The target is an Actinomycetes protein containing an Activator of Hsp90 ATPase homologue 1/2-like C-terminal domain. Its binding site spans helices, strands and loops, with a patch of nonpolar and aromatic residues bordered by charged ones.

Target sequence: MSAGNTITLDGRPALQFERHLKHSREKVWLAVTDPEHLSHWYPLRVTELEPRAGGRIMFDDGEGTIYTATITHFDPPRLFAFDEHDPEGREREYDDHLRIELHDEGAGCRLVFTHVMTDPSIADGVFKGWTACLDALVTQLDTTE

The starting design is a helical minibinder of 93 residues: NRRAIEKLRRISAALIDALRREPIDPDTVARYVFLFRRVVRDDIDDPDARALAYLFVDKVYEVQDLPPDDPRRARVLAEAREVARRLFDRLER

In silico complex, binder last:
């Protein structure tokens, strides 16, 4: 399996990506949960992250908007997931959901990244975007050993 | 909504500039596309404007997917600029 798949998760369309990493779960966990490390590969700069279920994440888009998310699962070093919120104006019943799972795989780990989409019509663009971001994550991990 | 439109203008211009680089930096494109899509999702209600915005993103990736020296890059880039023009004409009516 190359980079990712379109799937259905609990009746919602989702994209799921898999990476086989030679790095320990502890190293990868830091890269996906620590704001400084996240900001090197995640599309928005992460300025705050409260590491617990119900905790808040804050993102800065560099254009004057702060986006927020609420952590739904925080189970180190195995599972990190959050719901992305609309910071202003629009009332919506559903949020995009991001989920990162780390599974033991020998001395390394298998990373599974899932994005449950509120708008599946843009899946091709979302797929290409996360592919680039996840490739940047792998490069970062490979250069910080 | 005017703030959102101005933001989309800046991001679309940044994407066009990024596509002119040699080589194109896919991380830069991905970050701007992510932000562009986020603004459209959150702040643009008009379904026809949303369709133009998503077509613009399709054209951006079409340029990036072409080989670096492919003469079609200039044509598809021109198409992306025209889609952006149509988008902003509609948003500002």
């Amino acid at each position: 399996m190359s980079a990712g798949n379109t799937i259905t998760l609990d009746g919602r369309p989702a994209l799921q990506f898999e990476r086989h990493l030679k790095h320990s779960r502890e190293k990868v966990w830091l890269a996906v949960t620590d704001p400084e490390h996240l900001s090197h590969w995640y599309p928005l700069r992460v300025t705050e992250l409260e590491p617990r279920a119900g905790g808040r994440i804050m993102f800065d888009d560099g254009e004057g908007t702060i986006y927020t998310a609420t952590i739904t699962h925080f189970d180190p070093p195995r599972l990190f997931a959050f719901d992305e919120h609309d910071p202003e104006g629009r009332e919506r019943e559903y949020d995009d959901h991001l989920r990162i799972e780390l599974h033991d795989e020998g001395a390394g780990c298998r990373l599974v990244f899932t994005h449950v989409m509120t708008d599946p019509s843009i899946a091709d663009g979302v797929f290409k975007g996360w592919t680039a971001c996840l490739d940047a994550l792998v490069t970062q991990l490979d250069t910080t050993e | 909504n005017r703030r959102a439109i101005e933001k989309l203008r800046r991001i679309s211009a940044a994407l066009i500039d990024a596509l002119r680089r040699e080589p194109i930096d896919p991380d830069t494109v991905a970050r701007y596309v992510f932000l562009f899509r986020r603004v459209v999702r959150d702040d643009i209600d008009d379904p026809d404007a949303r369709a133009l915005a998503y077509l613009f993103v399709d054209k951006v990736y079409e340029v990036q997917d072409l080989p670096p020296d492919d003469p079609r890059r200039a044509r598809v880039l021109a198409e992306a600029r025209e889609v952006a023009r149509r988008l902003f004409d509609r948003l500002e009516r």

Binder helix 2 lies across the site, touching target P43, Y67, I122 and W130. Helix 1 meets the target loop carrying D61 and E63, while helix 3 reaches target D119 and K128. All structures here are computed, and every effect on binding is a prediction rather than a measurement.

Each candidate is built on and compared with the template, meaning the best design so far. R37→L, in helix 2 of the starting design, gives a much higher predicted affinity. The arginine lies against target I122 and V126; leucine keeps I122 and touches G125, while binder F34 gains contact with target V126 and G129. A compact hydrocarbon probably suits this nonpolar surface better than a charge does. This candidate becomes the template.

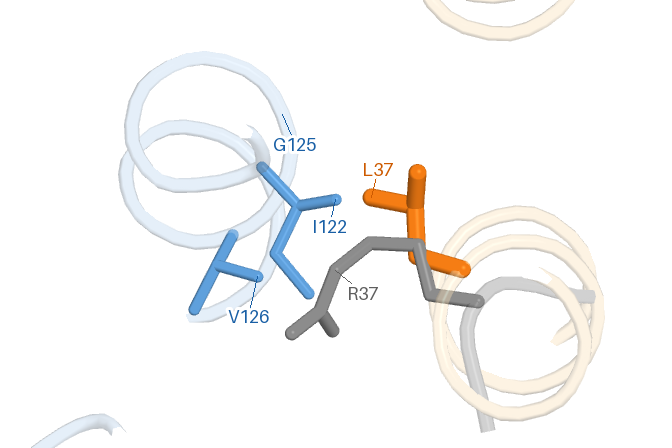
R37→L beside target I122, G125 and V126, with the old side chain gray, the new one orange and target residues blue. These views use one predicted model apiece and draw its polar contacts as dashes; the discussion ignores those that don't recur across predictions.

P26→I, early in helix 2, leaves the modelled interaction essentially unchanged. Proline only grazes target A132, and isoleucine does no more, so the position seems peripheral. The template keeps P26.

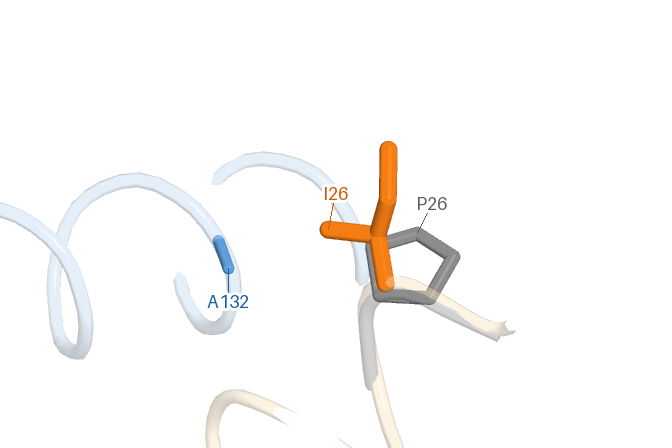
P26→I near target A132.

With Y61→R in helix 3, predicted affinity is much lower. The tyrosine rests against target K128 and hydrogen-bonds to the backbone of G129. The candidate cannot be placed reliably on the target, so its contacts are unknown, although repulsion between arginine and K128 is a plausible cause.

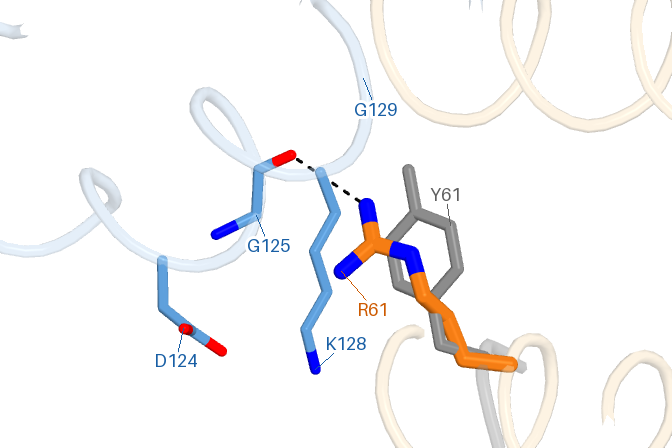
Y61→R with target D124, G125, K128 and G129.

At the same position, Y61→G makes the modelled interaction weaker. Glycine has no side chain to lay against target K128 and holds no lasting contact. Losing the ring appears costly in itself, and a positive charge in its place may add to that cost. Y61 stays.

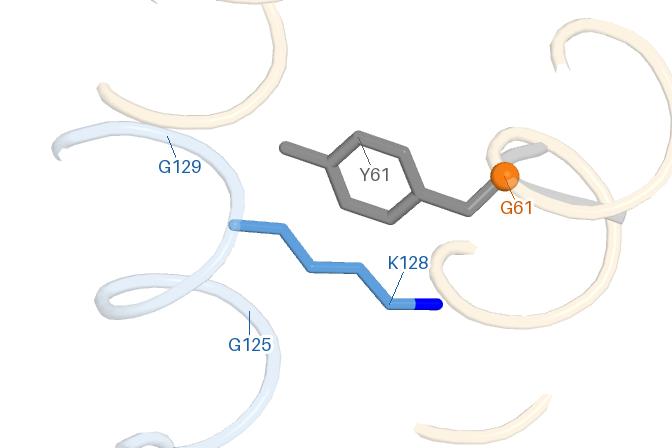
Y61→G with target G125, K128 and G129.

Combining K7→R in helix 1 with R50→Y in helix 3 lowers predicted affinity sharply. In the template, K7 forms a salt bridge with target D61, lies along E63 and hydrogen-bonds to T65, while R50 pairs with target D119 and hydrogen-bonds to S121. No dependable arrangement emerges for the new complex, and this candidate alone cannot divide the loss between the substitutions. Neither is kept.

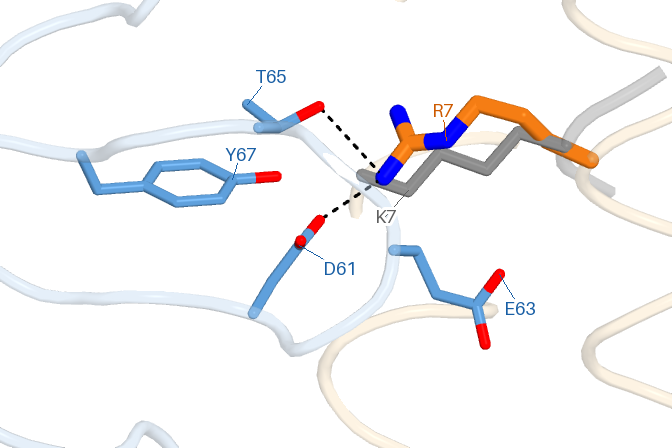
K7→R beside target D61, E63, T65 and Y67.

The modelled interaction gets much weaker with R50→H. Histidine is shorter than arginine and mostly neutral, and the links to target D119 and S121 disappear with nothing stable in their place. Binder R41 also loses its salt bridge to target E84, suggesting that R50 helps seat the neighboring helix.

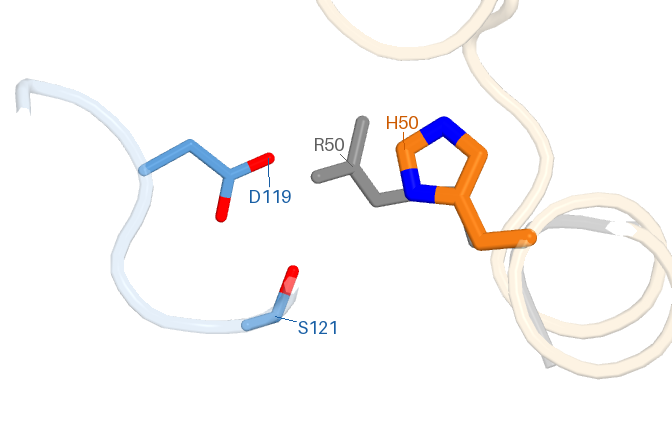
R50→H with target D119 and S121.

D43→N, at the end of helix 2, gives a lower predicted affinity. The aspartate forms a salt bridge with target R90, despite sitting near the like charge of E88. Asparagine has a similar shape but no charge and only brushes R90. The lost attraction apparently outweighs any relief from repulsion, and D43 is retained.

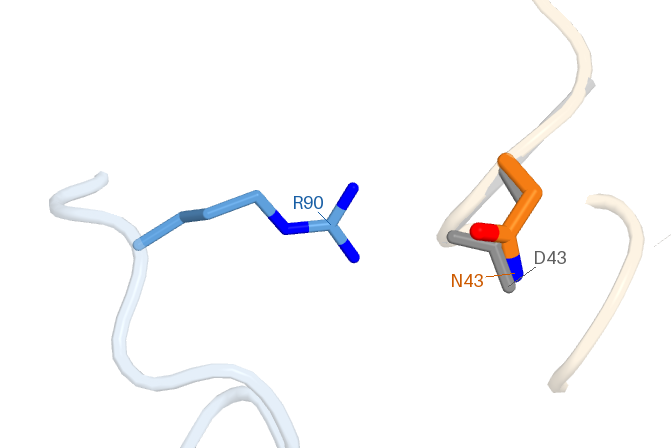
D43→N next to target R90.

For R50→Y on its own, predicted affinity is much lower. Tyrosine makes no persistent target contact, and the pairing of binder R41 with target E84 is again lost. As with histidine, a ring seems unable to replace a long, positive side chain reaching target D119. This substitution could account for the earlier paired result, leaving the effect of K7→R unresolved.

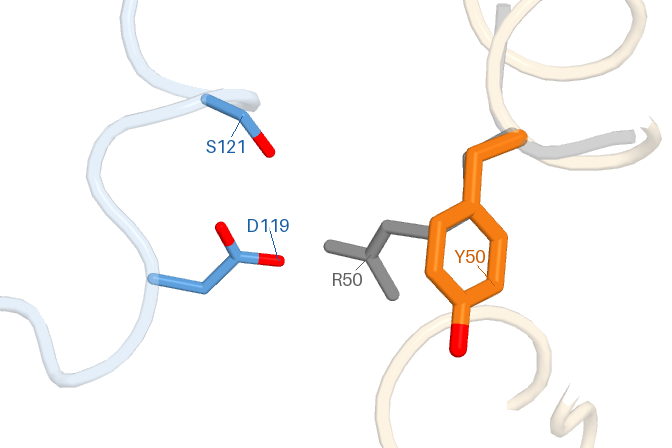
R50→Y with target D119 and S121.

R38→Y, in helix 2, makes the modelled interaction stronger. Arginine touches target L44 and Y67 and forms a salt bridge with E84, whereas tyrosine sits against Y67 and I122. Elsewhere, binder L35 gains contact with target E63, and binder Y61 adds a hydrogen bond to the backbone of target G125. Aromatic packing and these adjustments appear to more than repay the lost charge pair. Y38 enters the template alongside L37.

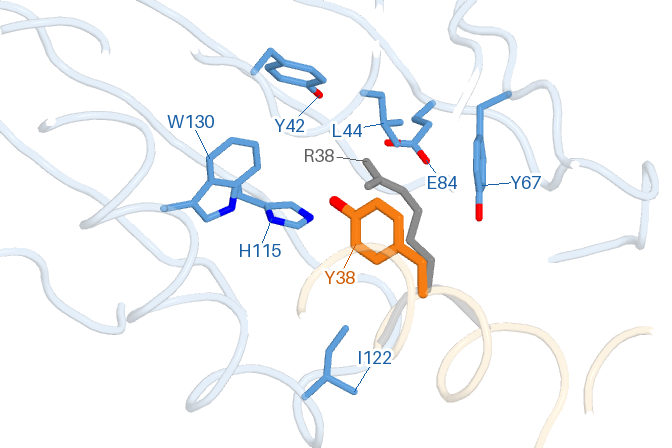
R38→Y among target residues including L44, Y67, E84 and I122.

The reversal Y38→R, made together with Y61→F, leaves predicted affinity about level. R38 recovers its contacts with target L44 and E84. F61 still rests on target K128 but, lacking a hydroxyl, makes no hydrogen bonds to the G125 and G129 backbone. Since the reversal alone should be unfavorable, phenylalanine seems at least tolerated, which suggests that the ring matters more than the hydroxyl. The template keeps both tyrosines.

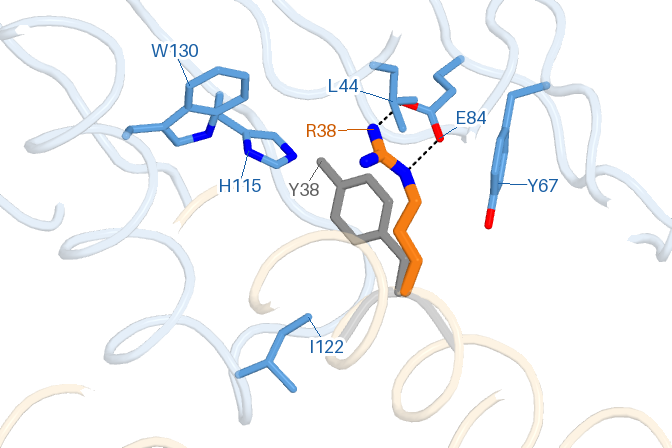
Y38→R with nearby target residues including L44, Y67, E84 and I122.

D43→Y produces no clear change in the modelled interaction. The salt bridge to target R90 gives way to packing against P87 and E88 and a hydrogen bond to E88. Binder D42 also trades its pairing with target R92 for contact with P87. Unlike asparagine, tyrosine seems to offer enough to offset the missing charge, but it is not carried forward.

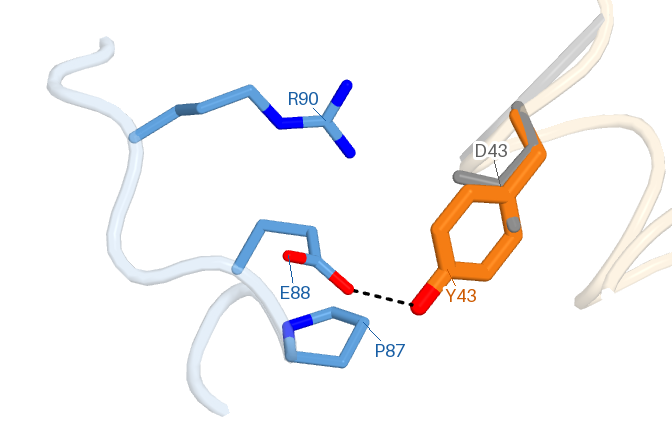
D43→Y beside target P87, E88 and R90.

When F34→E and R41→L are made together in helix 2, predicted affinity is far lower. Template F34 nestles among target P43, V126, G129, W130 and C133. Binder R41 forms salt bridges with target E84 and D96 and lies against D119 and I122. The candidate has no trustworthy bound position. Either a charge in a nonpolar pocket or a missing partner for the acidic residues could be responsible.

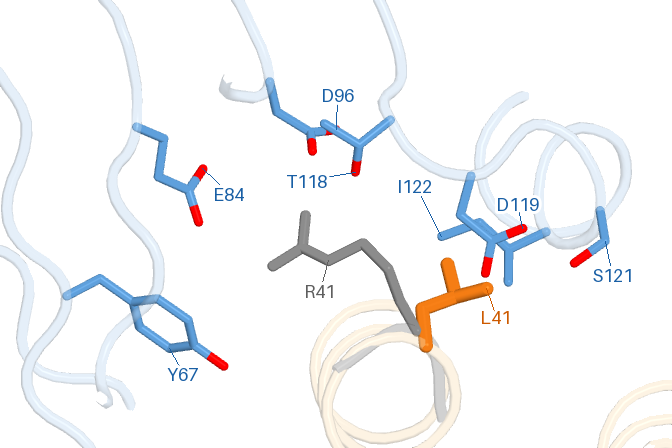
R41→L, with the candidate laid onto the template's pose, near target E84, D96, D119 and I122.

In helix 1, I11→L leaves predicted affinity much as it is. Isoleucine scarcely reaches target E63, while leucine settles against it, and binder D65 gains a salt bridge with target K128. These added contacts bring no evident benefit, so I11 remains.

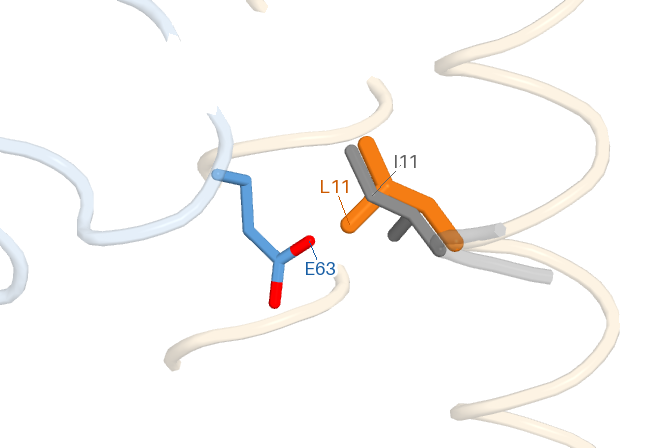
I11→L next to target E63.

R41→L alone makes the modelled interaction much weaker. Leucine preserves the packing against target D119 and I122 but cannot pair with E84 or D96, which points to charge as the important feature here. This loss could explain the result with F34→E as well, so the separate cost of that glutamate is unknown.

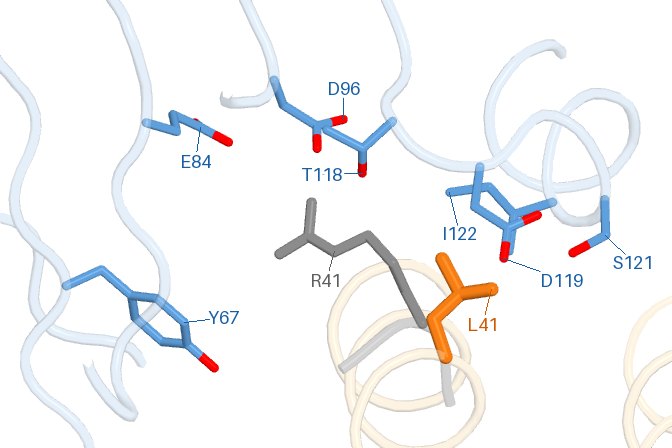
R41→L among target residues including E84, D96, D119 and I122.

Predicted affinity holds roughly steady with L35→Y in helix 2. Tyrosine keeps the leucine's contacts with target D61 and E63, adds L44 and hydrogen-bonds to the P43 backbone. Binder R31 also gains hydrogen bonds to the target backbone. The contacts do not explain the lack of improvement, and the template retains L35.

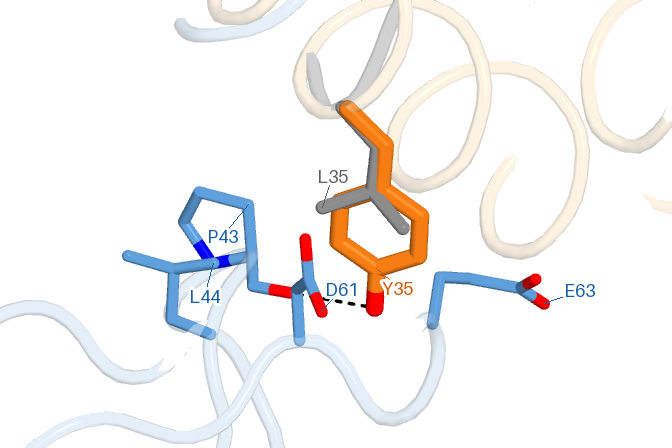
L35→Y with target P43, L44, D61 and E63.

F34→Y weakens the modelled interaction. The ring still meets target P43 and W130 and picks up L44, but it loses V126, G129 and C133. Binder R41 gives up its salt bridge to target E84, which now hydrogen-bonds with binder Y38. The added hydroxyl probably fits poorly in this largely nonpolar pocket and shifts the ring. F34 stays.

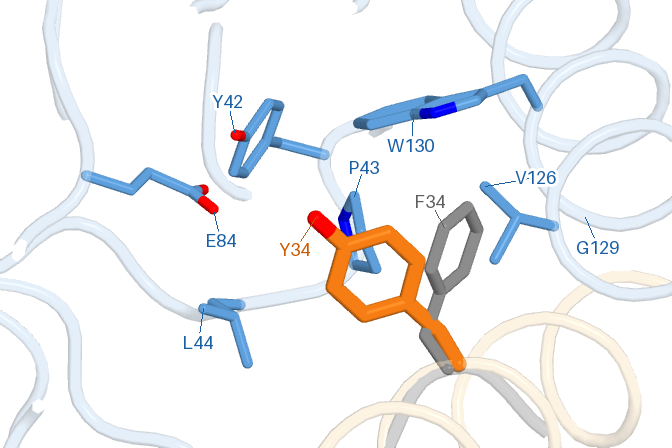
F34→Y among target residues including P43, L44, V126, G129 and W130.

With D27→L in helix 2 and Y54→K in helix 3, predicted affinity is higher. The aspartate only skims target A132 and A136, whereas leucine fits against W41, C133 and A136. At binder position 54, packing and a hydrogen bond with target S121 are exchanged for a salt bridge with D124. Binder R31 gains hydrogen bonds to the backbone of target S39 and Y42, though binder R41 loses its pairing with target E84. Both substitutions look chemically well matched, but neither is tested alone. They are carried forward together.

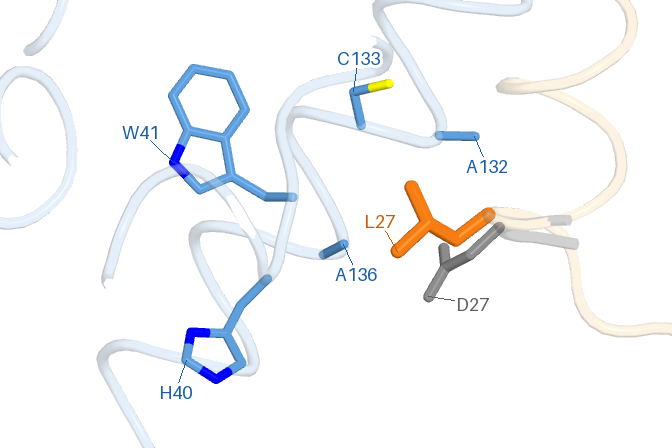
D27→L beside target H40, W41, A132, C133 and A136.

The best design of the series carries D27→L, R37→L, R38→Y and Y54→K. Its predicted affinity is much higher than that of the starting design, and its interface is modelled with confidence.

Final sequence: NRRAIEKLRRISAALIDALRREPIDPLTVARYVFLFLYVVRDDIDDPDARALAKLFVDKVYEVQDLPPDDPRRARVLAEAREVARRLFDRLER

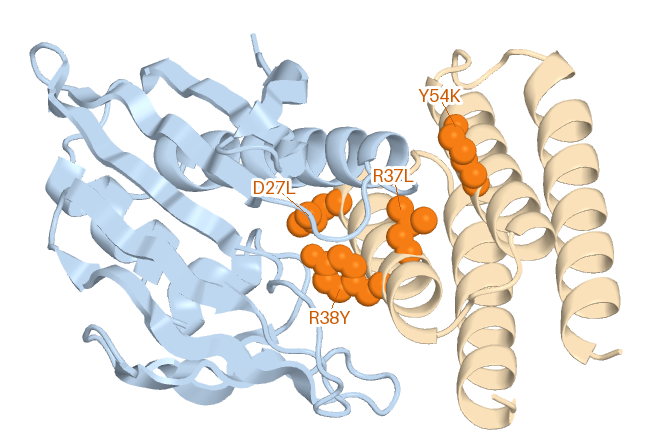
The whole final complex, with the target pale blue, the binder pale orange and side chains that differ from the start as orange spheres.

Against this target, the predictions favor a nonpolar and aromatic face on binder helix 2: phenylalanine at 34 against target P43 and W130, leucine at 37 against I122 and G125, and tyrosine at 38 against Y67. Around that face they favor arginine at 41 for target D96, arginine at 50 for D119, and an aromatic ring at 61 against K128. Leucine at 27, reaching target W41, and lysine at 54, pairing with D124, are supported as a combination. Binder position 43 accepts either aspartate or tyrosine, while the substitutions tried at 11, 26 and 35 make little difference.

The predictions argue against removing the positive charge at binder positions 41 or 50, keeping arginine at 37, putting arginine or glycine at 61, or placing asparagine at 43. Even an added hydroxyl on the ring at 34 is expected to weaken binding.